# Side-chain replacements in a nanobody directed at a nucleotidyltransferase domain

The target is a nucleotidyltransferase domain-containing protein from Actinomycetota, and the sequence used may represent just one of its domains. The site comprises the N-terminal loop, the helix that follows it, and neighbouring strands and loops. All structures here are computed, and every effect on binding is a judgement drawn from a modelled interface rather than a measurement.

Target sequence: MAFPAGLPLGQLRAALRRAGALFAFVHGSRARDAHQPDADVDVAAWFGRRVASWEVELPAGVDLLVIDTAGLELAGRVAQHGVLLLDEDPPTRVAWQADRRKRYLDEAHRRAEFVSTVLGGG

Starting nanobody sequence: QVQLQESGGGLVQAGGSLTLSCAVSGLIDDIWSVGWFRQAPGKEREFVAAINWLDGSTYYTDSVKGRFTISRDNAKNTVFLQMNSLKPEDTAVYYCAASGTVTGSLTEGLSYYNYWGQGTQVTVSS

Modelled complex:
């Protein structure tokens, strides 16, 4: 029996819970090429309070994004494509995810409308 | 620890269907993903499909998209692989696997799957 490679799920979840995260996702470039097993894990976490990413003690190999203050482009991508890692407050997570998905779609729509209508019209 | 037991394998004609089951027991709260892999004679074990244990997101290798469906019965901690439109090249031993390690890819990397079943044979005749 081989020991697991990478970051144990329980250890990561425990660290996030200890730091007060209410929900979290795996996101970003970590979803690519699994042939690099020592690549960092991109974690986006919602805390519901002011938290600086460097204040959170996490296992080695974890890149933390505090999504409470992330810009819409990144927060929207997380809401749309992130893989759920922790969900200690499902109503808050569902509401956040729905809101960011909606805003992300609305912003993409406005960008497309601006290009085709305003620039084309003049 | 996590234990996995596959069932549902057998002999089926090309174009037919088969459902594999994987019963998951033990410390299931530590599971990130459950997947199906397969190994044909003389070939390396390859990824087939995976499901994220918490949110149910699913992933498939290209050769089975549209034909295979992975799903989970939350009440019974059982993962299913519904295989439709089976082809002779789907002939393999199918393994259920679970990862208790967070990875960026649910689709590859045998080293990320640290719990394995014993396998069930699927044979698709012409």
């Amino acid at each position: 029996m081989a020991f697991p490679a990478g970051l144990p799920l329980g250890q990561l979840r425990a660290a996030l819970r200890r730091a007060g995260a209410l929900f979290a996702f795996v996101h970003g470039s970590r979803a690519r090429d699994a042939h690099q097993p020592d690549a960092d894990v991109d974690v986006a976490a919602w805390f519901g309070r002011r938290v600086a990413s460097w204040e959170v003690e996490l296992p080695a190999g974890v890149d933390l994004l505090v999504i409470d203050t992330a810009g819409l482009e990144l927060a929207g991508r997380v809401a749309q494509h992130g893989v759920l890692l922790l969900d200690e407050d499902p109503p808050t997570r569902v509401a956040w995810q729905a809101d960011r998905r909606k805003r992300y779609l609305d912003e993409a729509h406005r960008r497309a409308e601006f290009v085709s209508t305003v620039l084309g019209g003049g | 620890q996590v234990q996995l037991q596959e069932s549902g394998g057998g002999l089926v004609q090309a174009g037919g269907s088969l459902t594999l089951s994987c019963a998951v027991s033990g410390l299931i709260d530590d599971i990130w993903s459950v997947g199906w892999f397969r190994q044909a004679p003389g070939k390396e074990r390859e990824f087939v499909a995976a499901i994220n244990w918490l949110d149910g997101s699913t992933y498939y290798t290209d050769s089975v998209k549209g034909r295979f469906t992975i799903s989970r019965d939350n009440a019974k901690n059982t993962v299913f692989l519904q295989m439709n439109s089976l082809k002779p090249e789907d002939t393999a031993v199918y393994y259920c696997a679970a990862s208790g390690t967070v990875t960026g890819s649910l689709t590859e990397g045998l080293s990320y799957y640290n719990y394995w079943g014993q396998g069930t044979q699927v044979t698709v005749s012409s």

Numbering runs sequentially along each chain, without an antibody scheme. The starting binder meets the target through all three complementarity-determining regions (CDRs) and is the first reference. Each variant is built from, and compared with, the reference, meaning the best design so far.

## Variant 1

The CDR2 replacement p.Asp55Phe is predicted to impair binding. Binder Asp55 rests against target Leu84 and hydrogen-bonds to its backbone, whereas the variant has no reliable docked position. A rigid aromatic ring may be too bulky beside this strand.

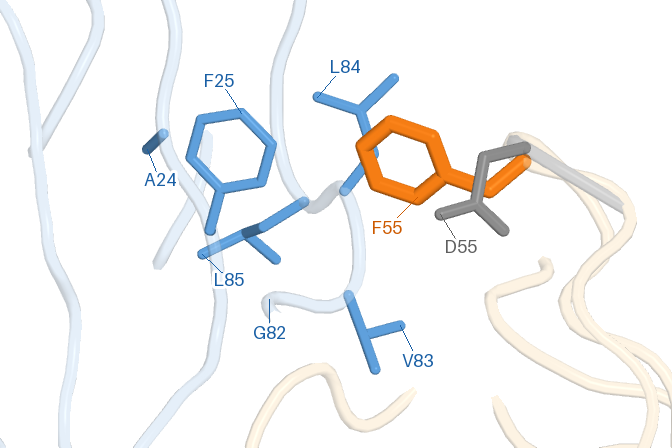
The p.Asp55Phe replacement, laid onto the reference pose near target Val83 and Leu84, with the old side chain gray, the new one orange and target residues blue. Only one of the repeated predictions is pictured each time, with dashes for its possible hydrogen bonds; the text counts only contacts that most of the models share.

## Variant 2

With p.Val102Asp in CDR3, predicted affinity decreases. Binder Val102 lies against target Leu9 and Leu12 and forms a main-chain hydrogen bond with Leu7. The variant cannot be placed with confidence, probably because a carboxylate is costly to bury among leucines.

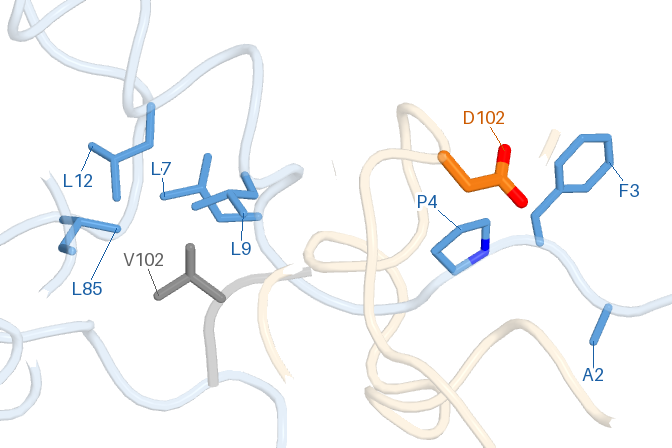
The p.Val102Asp replacement, laid onto the reference pose beside target Leu7, Leu9 and Leu12.

## Variant 3

The CDR2 pair p.Asn52Phe/p.Asp55Phe is predicted to be deleterious. In the reference these residues contact target Val83 and Leu84, respectively, but the variant's placement is uncertain. Binder Phe55 is already unfavourable alone, so little can be concluded about Phe52.

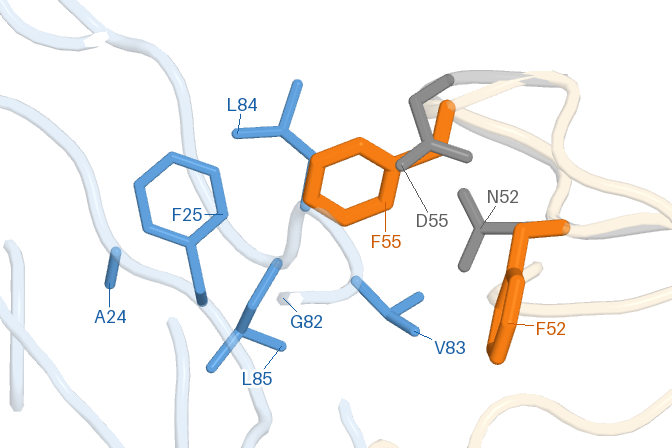
The p.Asn52Phe/p.Asp55Phe pair, laid onto the reference pose near target Val83 and Leu84.

## Variant 4

The combination p.Trp32Met/p.Tyr112Phe is predicted to be neutral and is not retained. In CDR1, methionine keeps the tryptophan's contacts with target Leu9, Val83 and Leu85, losing only Val26. A flexible hydrophobic chain thus seems adequate for this patch. In CDR3, Phe112 gives up the tyrosine's contacts with target Ala34 and Pro37.

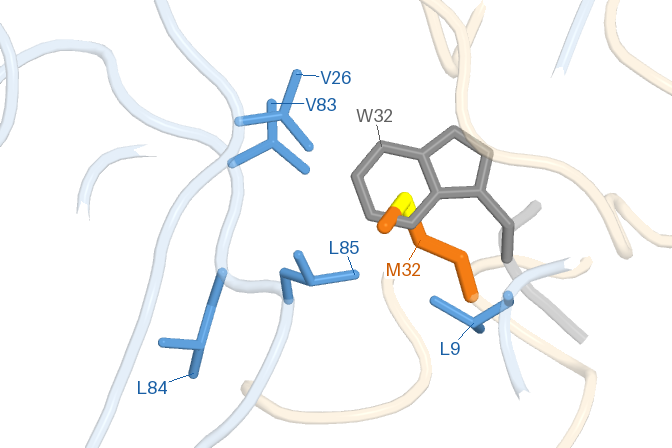
The p.Trp32Met replacement among target Leu9, Val26, Val83 and Leu85.

## Variant 5

Predicted affinity increases with p.Ile28Thr/p.Gly104Tyr, which becomes the reference. CDR1 position 28 makes no persistent target contact before or after. In CDR3, the glycine's main-chain hydrogen bond with target Ala31 gives way to a hydrogen bond from Tyr104 to target Asp42, while binder Asp55 moves its packing from target Leu84 to Val83. The tyrosine's reach is a plausible explanation, although neither replacement is tested alone.

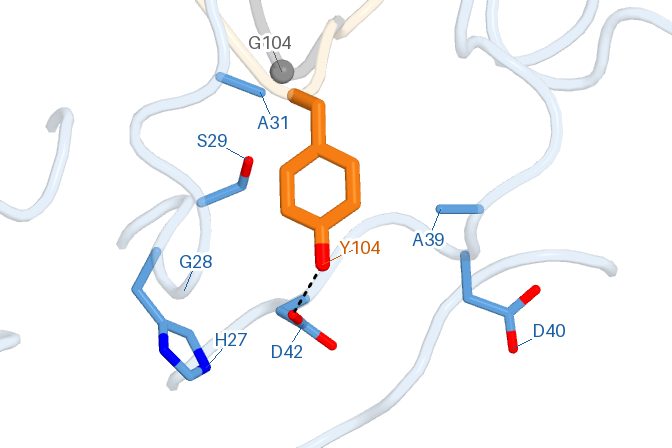
The p.Gly104Tyr replacement with target Ala31, Asp40 and Asp42.

## Variant 6

The CDR1 variant p.Asp29Gly/p.Ile31Lys is predicted to bind far worse. In the reference, the backbone of binder Asp29 hydrogen-bonds to target Arg13, and binder Ile31 grazes target Leu9. No dependable arrangement emerges for the variant. Removing an acid and adding a base near an arginine may be electrostatically unfavourable, and glycine may also loosen the loop.

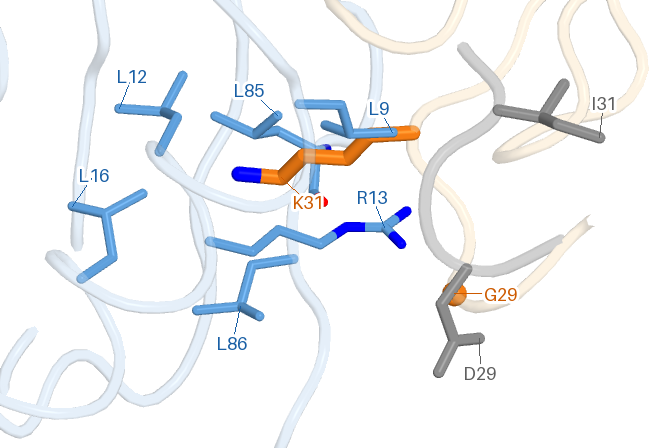
The p.Asp29Gly/p.Ile31Lys pair, laid onto the reference pose near target Leu9 and Arg13.

## Variant 7

In CDR3, p.Gly109Arg/p.Tyr112Phe is predicted to impair binding. Binder Gly109 has no lasting target contact, while Tyr112 leans on target Ala34 and hydrogen-bonds to its backbone. The variant's binding mode is unresolved. Phe112 is tolerated in variant 4, which casts suspicion on the arginine, but the lost hydroxyl could matter more in this background.

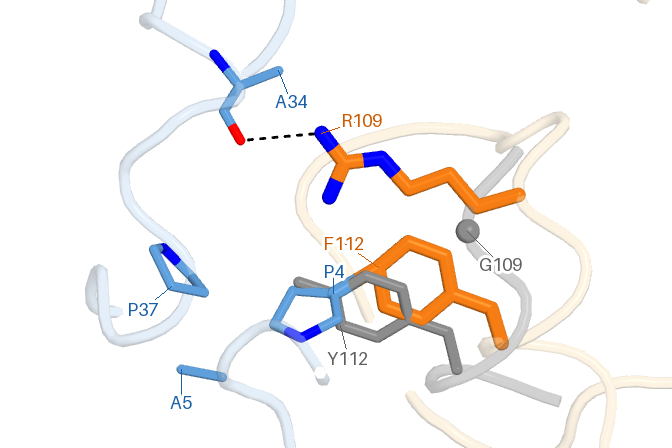
The p.Gly109Arg/p.Tyr112Phe pair with target Pro4, Ala5, Ala34 and Pro37.

## Variant 8

The single CDR3 replacement p.Gly100Asn is predicted to improve binding greatly and is carried forward. The glycine's main-chain hydrogen bond with target Leu9 disappears, and the asparagine only brushes target Phe3 and Leu9. The binder repositions, and its Val102 loses the bond to target Leu7.

The new contacts arise in CDR1, where Asp29 lies against target Arg13 and forms a salt bridge with Arg17, and Asp30 hydrogen-bonds to the backbone of target Gly10. The benefit may therefore be indirect, perhaps because asparagine restricts the loop more than glycine does.

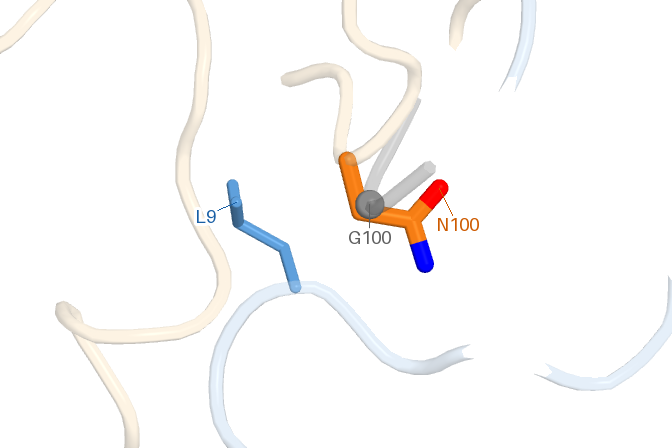
The p.Gly100Asn replacement beside target Leu9.

## Variant 9

Predicted affinity decreases sharply with p.Leu54Glu/p.Asp55His in CDR2. Binder Leu54 covers the target strand from Leu84 to Asp87, whereas glutamate only skims target Arg13. Binder His55 keeps target Val83 but loses Leu84. The pose changes, restoring CDR3 main-chain bonds to target Leu7 and Leu9 but breaking the salt bridge to Arg17. A charge probably suits the leucine-rich strand poorly, though the histidine ring may also contribute.

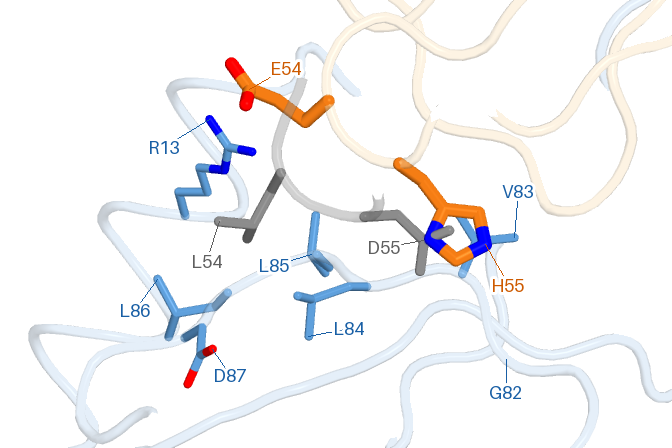
The p.Leu54Glu/p.Asp55His pair with target Arg13 and the stretch from Val83 to Asp87.

## Variant 10

The pair p.Asp55Glu/p.Tyr104Phe leaves predicted affinity essentially unchanged, and the reference stands. Binder Glu55 still contacts target Val83 and Leu84, without the aspartate's hydrogen bond. Binder Tyr104, which in this reference touches target His81 and Val83 and bonds to the His81 backbone, gives way to a phenylalanine against target His27 and Asp33. Neither original side-chain hydrogen bond appears essential.

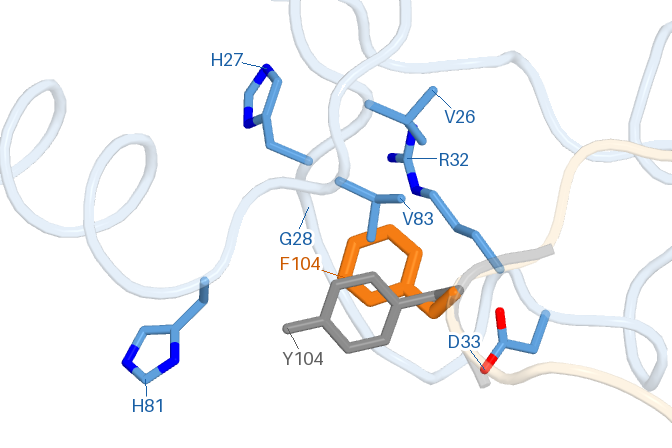
The p.Tyr104Phe replacement with target His27, Asp33, His81 and Val83.

## Variant 11

In CDR1, p.Thr28Trp/p.Trp32Tyr is predicted to be strongly deleterious. Binder Thr28 has only marginal contact with target Arg13, while Trp32 occupies the patch of target Leu9, Val26, Val83 and Leu85. The variant finds no convincing pose. Since methionine is tolerated at position 32, tyrosine's polar hydroxyl may be the difficulty, or the bulky Trp28 may disturb the loop.

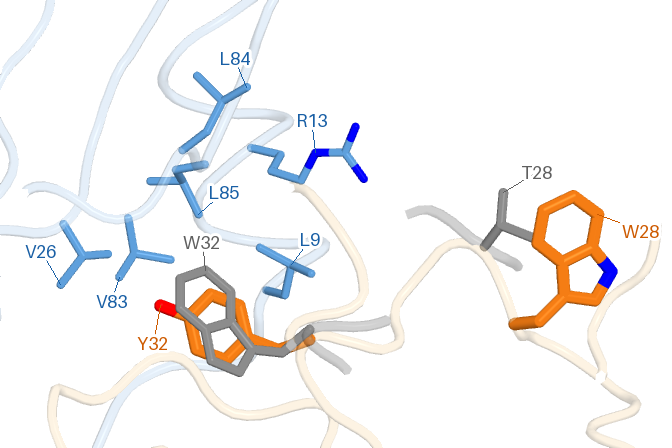
The p.Thr28Trp/p.Trp32Tyr pair with target Leu9, Arg13, Val26, Val83 and Leu85.

## Variant 12

The variant p.Asp55Gly/p.Leu110Ala is predicted to bind better and becomes the reference. Glycine surrenders the aspartate's packing and hydrogen bond, staying just within reach of target Leu84, and CDR3 position 110 makes no sustained contact in either form.

As the binder resettles, its Asn52 meets target Val83 and takes over the hydrogen bond to the Leu84 backbone. Binder Asn100 gains a main-chain bond with target Leu9, while the salt bridge to Arg17 is lost. Glycine may make room for Asn52, but its effect cannot be separated from that of Ala110.

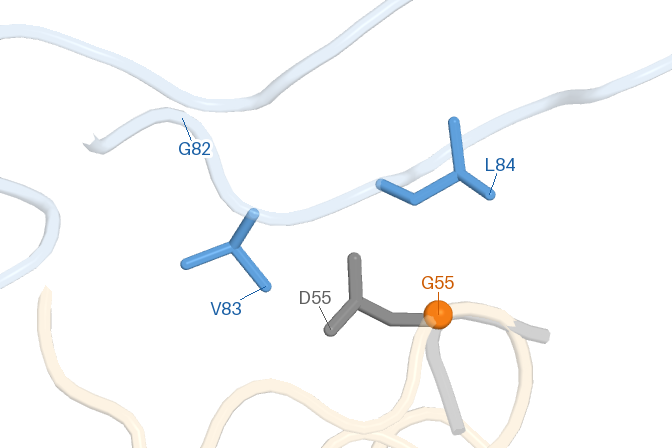
The p.Asp55Gly replacement beside target Gly82, Val83 and Leu84.

## Variant 13

Predicted affinity decreases with p.Ser57Ile/p.Thr107Tyr. In CDR2, isoleucine packs against target Val83, which the serine scarcely reaches, while CDR3 position 107 remains without stable contact. The pose moves, and binder Asp29 gains salt bridges with target Arg13 and Arg17. However, binder Asn52 loses its bond to target Leu84, and binder Thr101 and Val102 leave target Gly6 and Leu12, respectively. These losses seem to outweigh the added ion pairs.

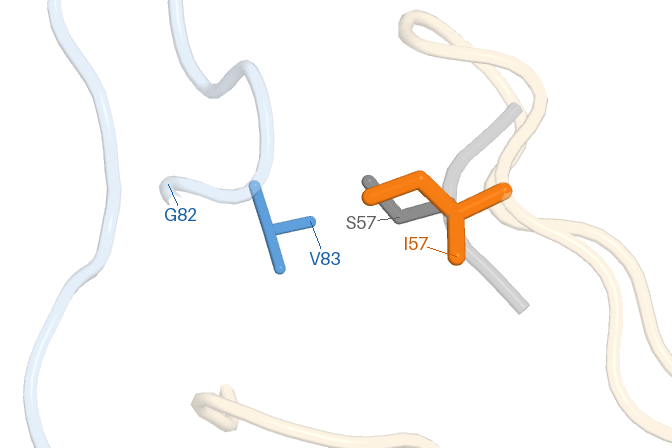
The p.Ser57Ile replacement beside target Gly82 and Val83.

## Variant 14

The CDR3 pair p.Thr103Asp/p.Tyr104Arg is predicted to be neutral and is not adopted. Position 103 touches the target only lightly with either residue. Binder Tyr104 now rests on target Ala39, and arginine keeps that contact, adding Val41 and a salt bridge with Asp33. The charge suits this acidic loop, but solvent exposure or the adjacent binder Asp103 may cancel the benefit.

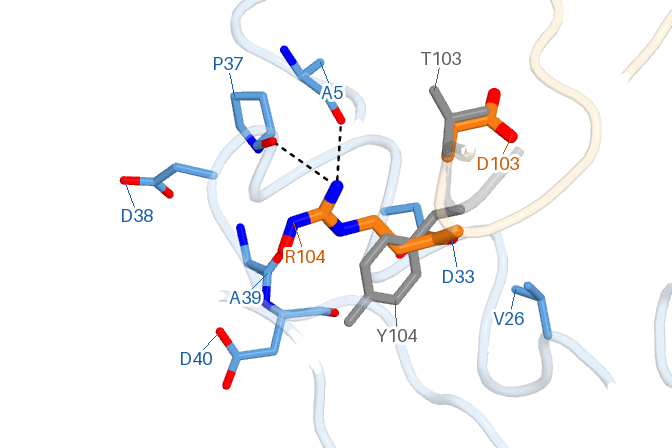
The p.Thr103Asp/p.Tyr104Arg pair with target Val26, Asp33 and Ala39.

## Variant 15

A large decrease in predicted affinity follows p.Val102Gly/p.Tyr112Phe in CDR3. In the reference, binder Val102 sits against target Leu9 and Leu12, and binder Tyr112 against target Pro4 and Ala5. The variant cannot be docked reliably. Glycine could still bond to the target Leu7 backbone but offers no side chain to bury. Together with variant 2, this suggests a need for hydrophobic bulk at position 102, although Phe112 may add to the loss.

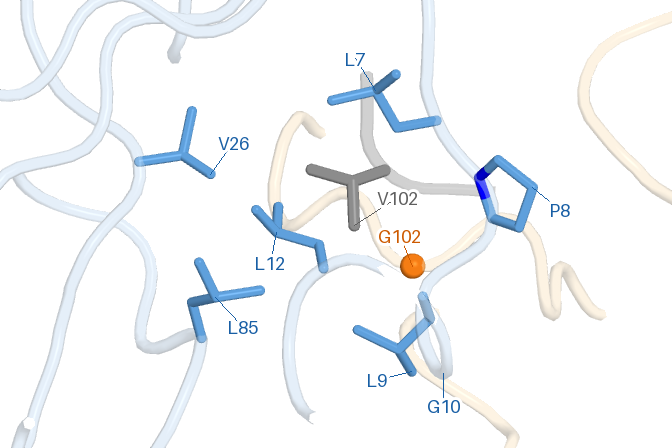
The p.Val102Gly replacement, laid onto the reference pose near target Leu7, Leu9 and Leu12.

## Variant 16

The combination p.Asp29Val/p.Thr101Met is predicted to impair binding severely. In the reference, the backbone of binder Asp29 bonds to target Arg13, and binder Thr101 lies on target Gly6 and Leu7. The variant is displaced, with Val29 against target Arg103 and Met101 glancing off target Thr69. Either the lost acid or the longer side chain at position 101 could destabilise the original arrangement.

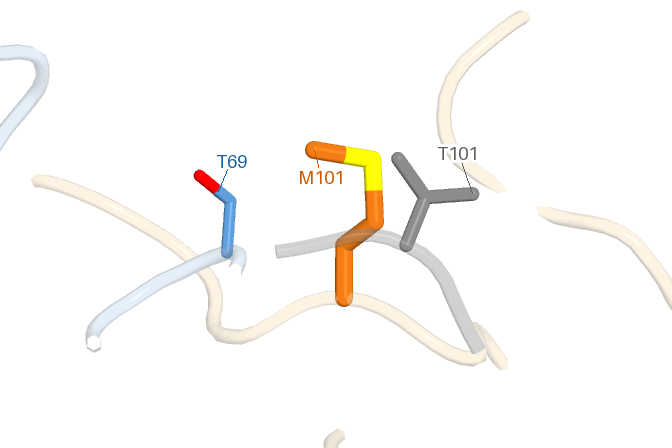
The p.Thr101Met replacement near target Thr69, with the old binder laid onto the new pose.

## Variant 17

In CDR3, p.Asn100Ser/p.Tyr104His is predicted to bind about as well as the reference, which is kept. Serine preserves the main-chain bond with target Leu9. Histidine retains target Ala39, adds Ala31 and hydrogen-bonds to the Asp40 backbone. Binder Tyr59 also reaches target Arg30, and binder Thr101 bonds to the backbone of target Ala5. These additions bring no net predicted gain, which the contacts alone do not explain.

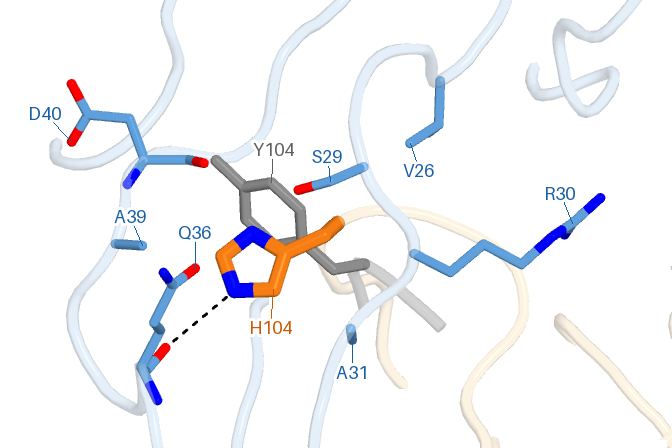
The p.Tyr104His replacement with target Ala31, Ala39 and Asp40.

## The resulting design

The best design is variant 12, which carries p.Ile28Thr/p.Asp55Gly/p.Gly100Asn/p.Gly104Tyr/p.Leu110Ala. It is predicted to bind far better than the starting nanobody, and its interface is modelled with confidence.

Final sequence: QVQLQESGGGLVQAGGSLTLSCAVSGLTDDIWSVGWFRQAPGKEREFVAAINWLGGSTYYTDSVKGRFTISRDNAKNTVFLQMNSLKPEDTAVYYCAASNTVTYSLTEGASYYNYWGQGTQVTVSS

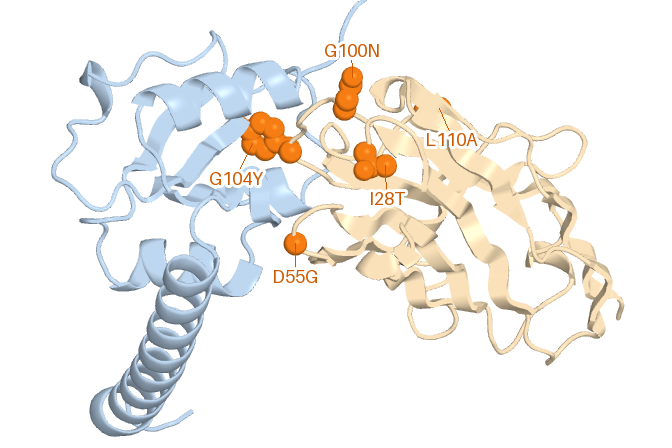
The final complex, with the target pale blue, the binder pale orange and the side chains that differ from the start as orange spheres.

## What the target asks of a binder

The predictions favour hydrophobic cover of target Leu9, Leu12, Val26 and the Val83 to Leu86 strand. Binder Trp32, Leu54 and Val102 provide it, with methionine apparently acceptable at position 32. Main-chain hydrogen bonds from binder positions 100 and 102 to target Leu9 and Leu7 align CDR3, while binder Asn52 bonds to the target Leu84 backbone.

Asparagine is preferred to glycine at binder position 100, and serine appears comparable to asparagine. Glycine at 55, Asp29 near target Arg13 and a compact Thr101 are also favoured, although this evidence comes from paired replacements. Position 104 seems permissive, accepting tyrosine, phenylalanine, arginine or histidine.

The models argue against a charge or an absent side chain at binder position 102 and against phenylalanine at 55. Less certainly, they disfavour polar groups at 32 and 54 and a more positive CDR1. Extra salt bridges and hydrogen bonds do not reliably raise predicted affinity, so they should not be sought at the expense of the hydrophobic core.